# Tuning a minibinder against Ribonuclease BN

A phenylalanine sits on a helix at one side of our site on Ribonuclease BN from *Clostridium acetobutylicum*. Beside it runs a β-strand, and beyond that lies a helix bearing an arginine and a lysine.

The target sequence: MINFVGIGSAFNTALGNNSGVIKRETSMILIDCGGTVFDRLKKSGLLSDITTLHIIITHTHPDHVGSLGDLIFYCYYKLKVKPIIYFPENNVLMKLFSVVGVKENQYNLKTSMKNQVWDKNLGDYIIEFFPSSHTKSIPAFGFY

The 63-residue starting binder: QRLRVFRLTDEARAQAMSEEARRRFADEDILFAYDGDDYDVYVDEDVSDELVAAIRRHGYTEV

A model of the two together, with the target as the first chain:
Amino acid sequence: MINFVGIGSAFNTALGNNSGVIKRETSMILIDCGGTVFDRLKKSGLLSDITTLHIIITHTHPDHVGSLGDLIFYCYYKLKVKPIIYFPENNVLMKLFSVVGVKENQYNLKTSMKNQVWDKNLGDYIIEFFPSSHTKSIPAFGFY
Amino acid sequence: QRLRVFRLTDEARAQAMSEEARRRFADEDILFAYDGDDYDVYVDEDVSDELVAAIRRHGYTEV
């Protein structure tokens, strides 16, 4: 279950396989990064001026992380931005990154169930993960 | 290729659109965005007429 407290509460529980973006000035929050998301972000122009990127991952199925590696590479090499990734379990994501060639110095992974975040453009918000029963074979989490 | 963008300021209607998209349009590639004022929906130029009709029904205007 996903509960987003603060700006963008319309993204709570409703995205399915879709991604959500909250952007203020040069700061962005991205919720999930499925296989078509990176391409759509590039075509939208939303990435062109960011200096800070927060990426919230709800689970590691391909339809939620399928283009995440591409996004990290683009941010690191093209934009000179090291994204901050939130997921309350580190083994699966770190294995995924290793397999696709993403190095640990190209991202910041936060694995806490509850994160107090401050961003100069987005303000204060809380990312709190809750266990989800979407599937028994892969950990899934909600946030707010 | 360009994206079509639809805009709305009402949070409750934006949430209702997101919920309908999950129920009826799960196979469509939709990007939902919020900038503190506006809720935007980004879709491909070749998006189905049915999805566009749903977006407009929730009160979005194409920008």

At the outset, the binder's second strand paired with the target's strand at Ser19, Val21 and Lys23. Binder Phe32 and Tyr34 lay against that phenylalanine, Phe11, while binder Asp29 and Asp44 formed salt bridges with the arginine, Arg40.

Every structure and binding outcome here was computed rather than measured. Each mutant was built on, and compared with, the best design up to that point, called the working design.

## 1. Ser18Met

Ser18Met was predicted to improve binding. On the binder's first helix, serine had only grazed target Ala10 and Ala14, whereas methionine packed against Phe11, Thr13 and Leu15. Its long, flexible, nonpolar side chain probably covered a hydrophobic patch that serine could not reach. This mutant became the working design.

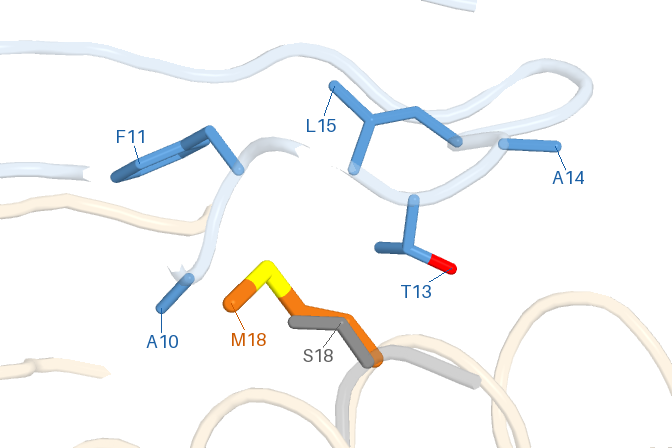
Ser18Met near target Phe11, Thr13 and Leu15, with the old side chain gray, the new one orange and target residues blue. These views use one predicted model apiece and draw its polar contacts as dashes; the text follows the consensus of the predictions, so the two can differ.

## 2. Ile30Leu

Ile30Leu was predicted to be neutral. At the start of the binder's second strand, both isomers only brushed target Asn18, Ser19 and Arg40, so moving the branch point apparently mattered little. Ile30 stayed.

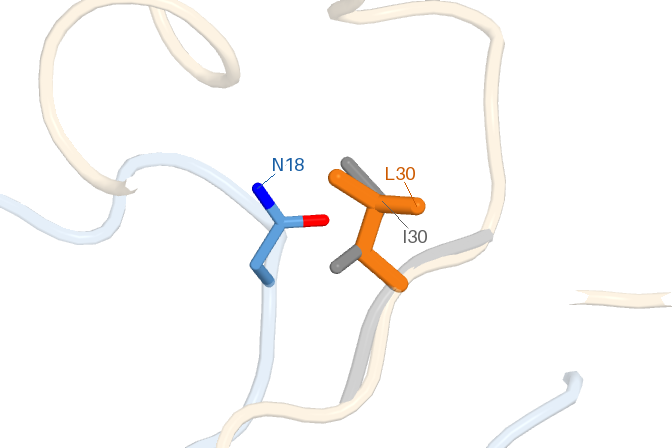
Ile30Leu beside target Asn18.

## 3. Glu11Asp/Glu19Asp/Ala33Ile

With Glu11Asp/Glu19Asp/Ala33Ile, predicted binding was far weaker, and the model could not place the binder reliably. Binder Glu19 had hydrogen-bonded to target Thr13, while Glu11 had skimmed Ser9 and Ala10, and Ala33 had skimmed Phe11 and Val21. Shorter acids on the helix or extra bulk on the strand could be responsible. All were discarded.

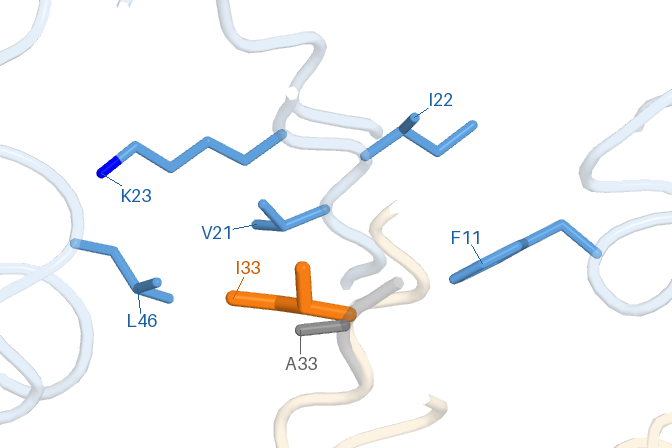
Ala33Ile laid onto the working design's pose, near target Phe11, Val21 and Leu46.

## 4. Glu11Ile/Phe32Gln

Glu11Ile/Phe32Gln was predicted to be strongly deleterious and was dropped. Binder Gln32 kept the strand pairing, still touched target Phe11 and hydrogen-bonded to the Ala10 backbone. However, the pose shifted and binder Met18 lost its contact with Phe11. An amide may be a poor substitute for a ring here, although Ile11, which hardly touched the target, could also have contributed.

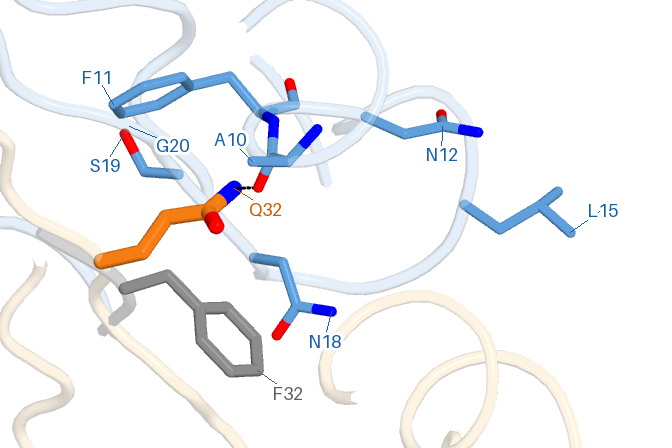
Phe32Gln among target Ala10, Phe11, Asn18 and Ser19.

## 5. Gln15Asn

The Gln15Asn mutant was less likely to bind, by the model. On the binder's first helix, glutamine had packed against target Thr13, while asparagine met Ala10 instead. Binder Leu31 also lost touch with target Val21. The same amide on a shorter stalk seemed to fit less well, so Gln15 was kept.

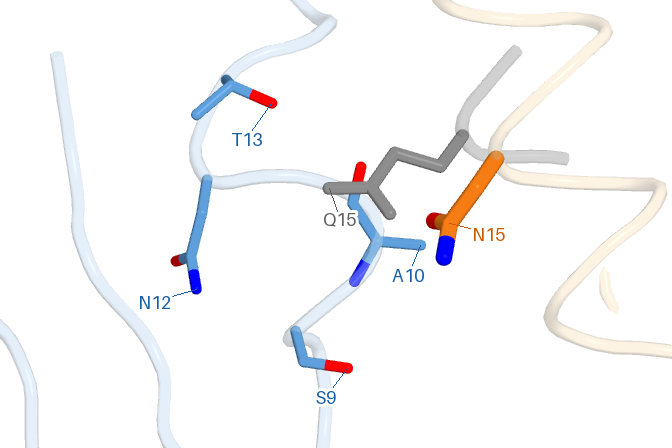
Gln15Asn near target Ala10 and Thr13.

## 6. Gln15Lys/Asp35Phe

Gln15Lys/Asp35Phe was predicted to impair binding severely, leaving no trustworthy pose. It put a positive charge where binder Gln15 had met target Thr13, and a large ring on the strand where Asp35's backbone had hydrogen-bonded to target Arg24. Either could have been disruptive, and neither was retained.

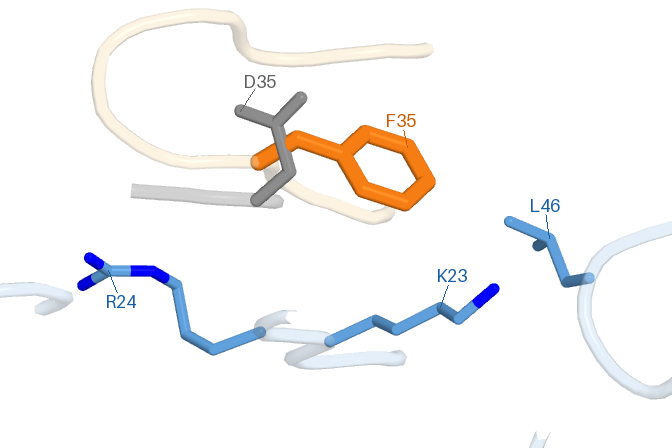
Asp35Phe overlaid on the working design's pose, near target Lys23, Arg24 and Leu46.

## 7. Ile30Trp

Predicted binding fell sharply with Ile30Trp, and no dependable complex emerged. Binder Ile30 had made only glancing contact with target Asn18, Ser19 and Arg40, but light contact need not mean spare room. The indole was probably too bulky for this end of the strand, and it was rejected.

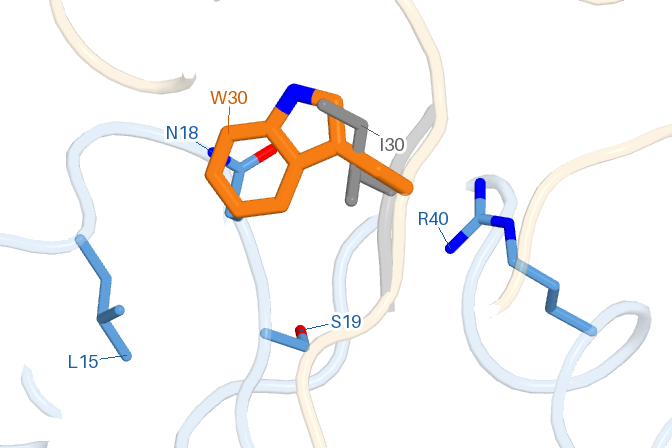
Ile30Trp superimposed on the working design's pose, near target Asn18, Ser19 and Arg40.

## 8. Asp29Asn

Asp29Asn was predicted to bind more weakly. In the loop before the binder's second strand, asparagine preserved the hydrogen bond to target Thr36 and the packing against Thr36 and Arg40, but lost the salt bridge to Arg40. Since the two side chains have nearly the same shape, charge was the likely difference. Asp29 remained.

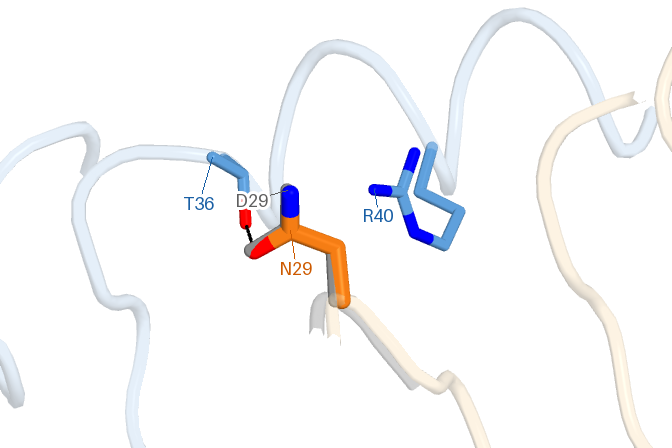
Asp29Asn beside target Thr36 and Arg40.

## 9. Glu11Trp/Leu31Gln

Glu11Trp/Leu31Gln was much less likely to bind, by the model, which found no convincing placement. Binder Leu31 had packed against target Ser19, Val21 and Arg40, a sheltered spot that may not suit a polar amide. Tryptophan might equally have crowded target Ser9 and Ala10. The pair was set aside.

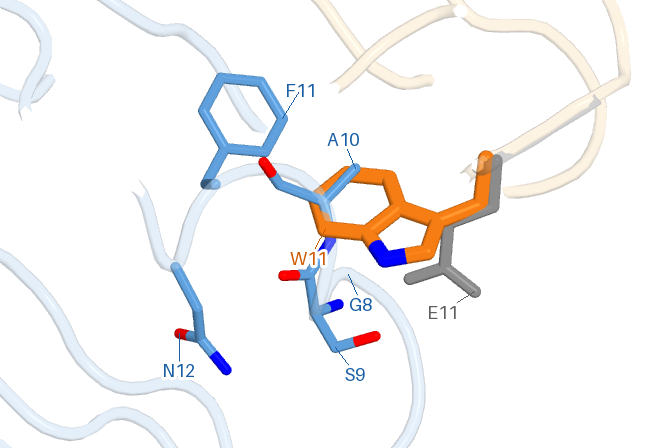
Glu11Trp laid onto the working design's pose, near target Ser9, Ala10 and Phe11.

## 10. Leu3Ile

Leu3Ile left predicted binding essentially unchanged. On the binder's first strand, leucine had touched target Arg40, Lys43 and Ser44, while isoleucine touched only Lys43. Keeping a nonpolar group there may have mattered more than the individual contacts. Leu3 stayed for the next mutant.

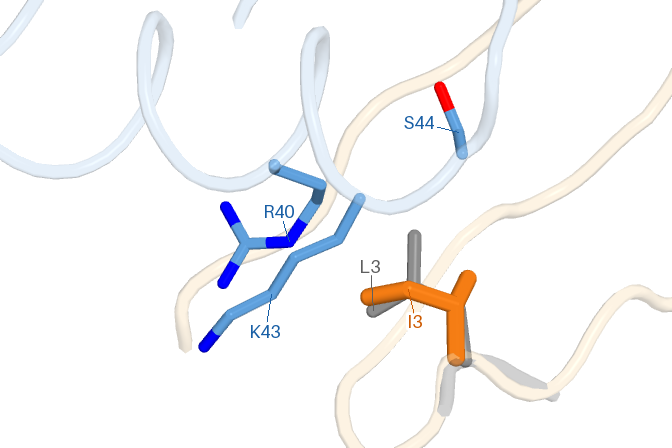
Leu3Ile facing target Arg40, Lys43 and Ser44.

## 11. Ala33Tyr/Tyr34Ile

The model predicted Ala33Tyr/Tyr34Ile to be highly deleterious and gave no reliable pose. Binder Tyr34 had packed against target Ile7 and Phe11 while its backbone paired with Val21 and Lys23. Replacing it, or forcing a ring into the neighboring alanine's place, may have upset that pairing. Both mutations were abandoned.

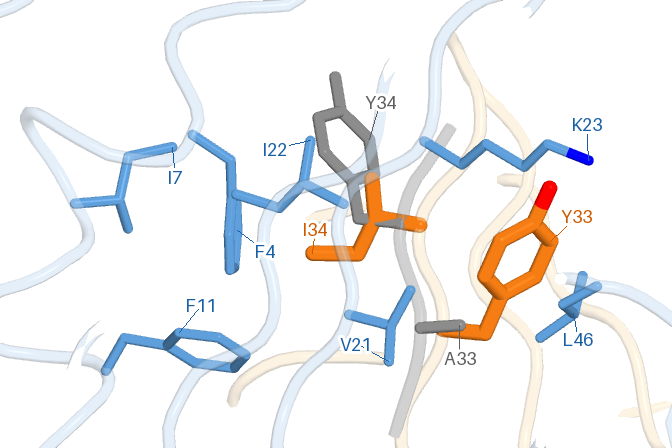
Ala33Tyr/Tyr34Ile near target Ile7, Phe11, Val21 and Lys23.

## 12. Ala33Leu

Ala33Leu was predicted to impair binding. Leucine packed against target Val21, which alanine had barely reached, and binder Leu31 gained contact with target Leu41. Those gains do not explain the result, though every larger residue at position 33 had appeared in a poorer mutant, suggesting limited room between the paired strands. Alanine was retained.

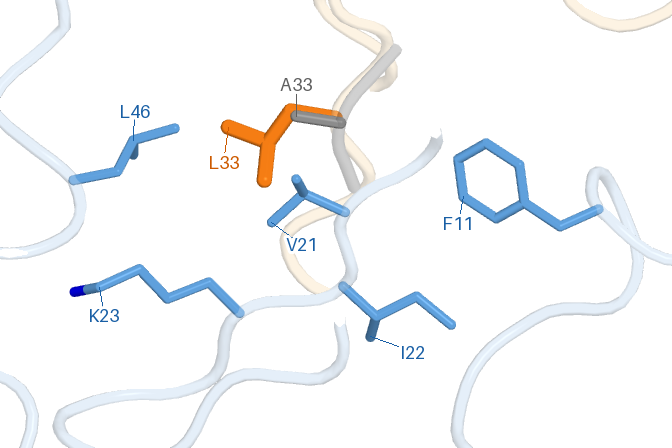
Ala33Leu near target Phe11, Val21 and Leu46.

## 13. Arg22Glu

Despite reversing a charge, Arg22Glu was predicted to be neutral. On the binder's first helix, glutamate lost arginine's packing and hydrogen bond with target Ala14 but still lay against Leu15 and Gly16. Neither the positive charge nor that bond seemed essential. The working design did not change.

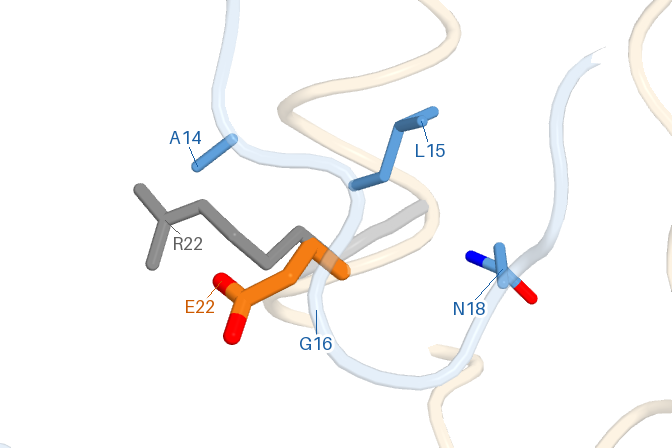
Arg22Glu beside target Ala14, Leu15 and Gly16.

## 14. Ile30Ala

Predicted binding was weaker for Ile30Ala. The alanine's backbone hydrogen-bonded to target Asn18, but neighboring binder Asp29 lost its packing and salt bridge with target Arg40. A medium-sized side chain at position 30 may help hold that loop in place. This mutant was not kept.

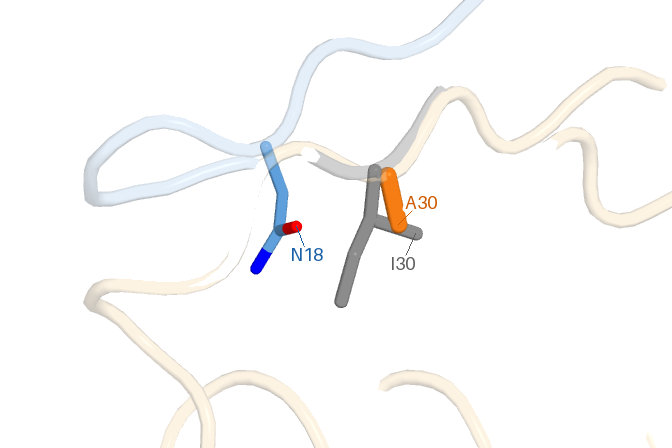
Ile30Ala next to target Asn18.

## 15. Arg22Gln/Tyr34Gln

Arg22Gln/Tyr34Gln was predicted to be beneficial and became the working design. Binder Gln22 packed only against target Ala14. Gln34 kept the backbone pairing and the contact with target Phe11 but lost Ile7. Elsewhere, binder Ala33 settled against target Val21, while Phe32 lost its packing on Phe11. With so much contact lost, the interface offered no clear explanation, and neither mutation can be credited alone.

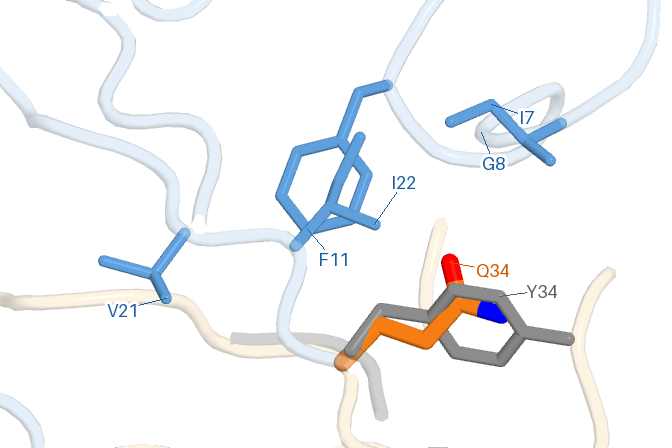
Tyr34Gln near target Ile7, Phe11 and Val21.

## 16. Leu3Phe

The Leu3Phe mutant was predicted to bind more tightly. The binder's new ring gave up leucine's contact with target Ser44 but packed against Arg40 and Lys43, whose long stems and positive tips can suit an aromatic face. Binder Phe32 also regained target Phe11, and Asp29 added a backbone hydrogen bond to Arg40. Phe3 was carried forward.

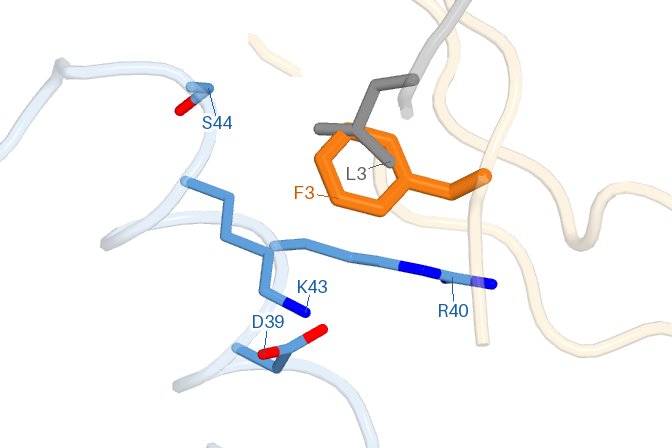
Leu3Phe facing target Arg40, Lys43 and Ser44.

## 17. Phe3Asn

Phe3Asn was predicted to weaken binding greatly. Asparagine hydrogen-bonded to target Arg40 but lost the packing against Arg40 and Lys43. An exposed hydrogen bond competes with water and probably could not replace the nonpolar cover that leucine, isoleucine or phenylalanine had offered. Phe3 stayed.

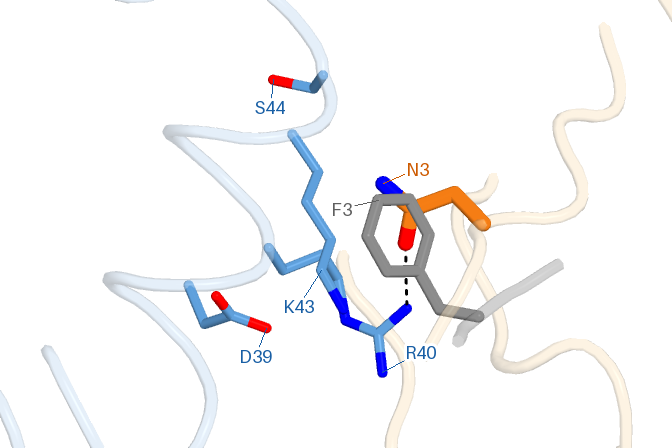
Phe3Asn near target Asp39, Arg40 and Lys43.

## 18. Glu19Asp/Gln22Glu/Asp35Glu

For Glu19Asp/Gln22Glu/Asp35Glu, predicted binding was much weaker. Binder Asp19 hydrogen-bonded to target Thr13, Glu22 packed against Ala14 and Leu15, and residue 35 moved from Leu46 to Lys23. Binder Gly36 lost its backbone pairing with Lys23. These shifts did not clearly account for so large a drop, and the mutations were discarded together.

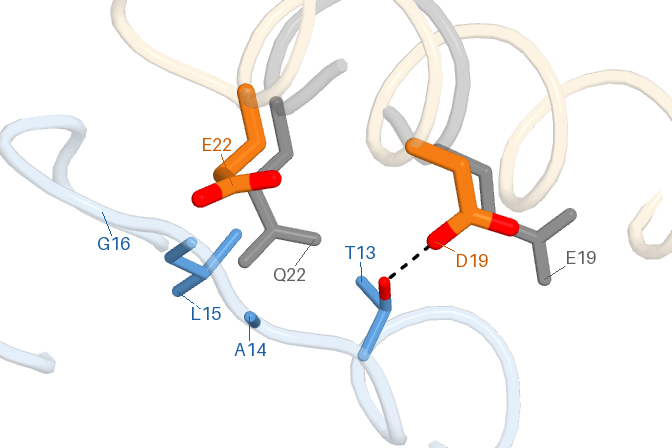
Glu19Asp and Gln22Glu near target Thr13, Ala14 and Leu15.

## 19. Ile30Leu/Gln34Tyr/Asp35Ala

Ile30Leu/Gln34Tyr/Asp35Ala was predicted to improve binding and was adopted. Binder Leu30 packed against target Asn18, and its backbone hydrogen-bonded to Asn18 and Ser19. The restored Tyr34 kept glutamine's contacts, while Ala35 removed a charge beside target Leu46. Gly36's pairing with Lys23 was lost here too, so it seemed dispensable. Firmer pairing at Ser19 may have helped, but Ile30Leu alone had earlier been predicted to be neutral, so the credit belongs to the combination.

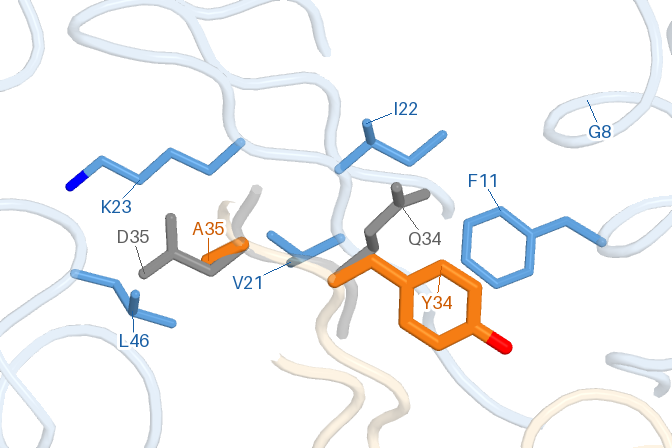
Gln34Tyr and Asp35Ala near target Phe11, Lys23 and Leu46.

## What this target wants from a binder

The best design overall carried Leu3Phe/Ser18Met/Arg22Gln/Ile30Leu/Asp35Ala. Its interface was modelled with confidence, and its predicted binding was far stronger than that of the starting binder.

Its sequence: QRFRVFRLTDEARAQAMMEEAQRRFADEDLLFAYAGDDYDVYVDEDVSDELVAAIRRHGYTEV

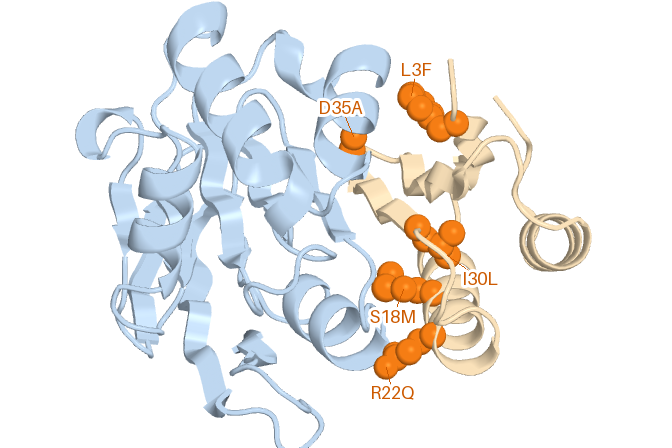
The final complex, with the target pale blue, the binder pale orange and side chains that differ from the start as orange spheres.

The predictions favor a binder strand, residues 30 to 34, paired with target Ser19 through Lys23. Along it, they favor isoleucine or leucine at 30 and a small alanine at 33. Leu31 and Phe32 also look worth keeping, though each was replaced only alongside another mutation. Position 34 accepted tyrosine or glutamine against target Phe11.

On the binder's helix, the model favors methionine at 18 to cover Phe11, and glutamine over asparagine at 15, while position 22 appears more tolerant. Around target Arg40, it favors an aromatic ring at binder position 3 and a negative charge at 29, accompanied by the salt bridge from Asp44, which was never varied.

The changes to avoid, by these predictions, are a small polar residue at 3, loss of the charge at 29, a very large or very small side chain at 30, and added bulk at 33.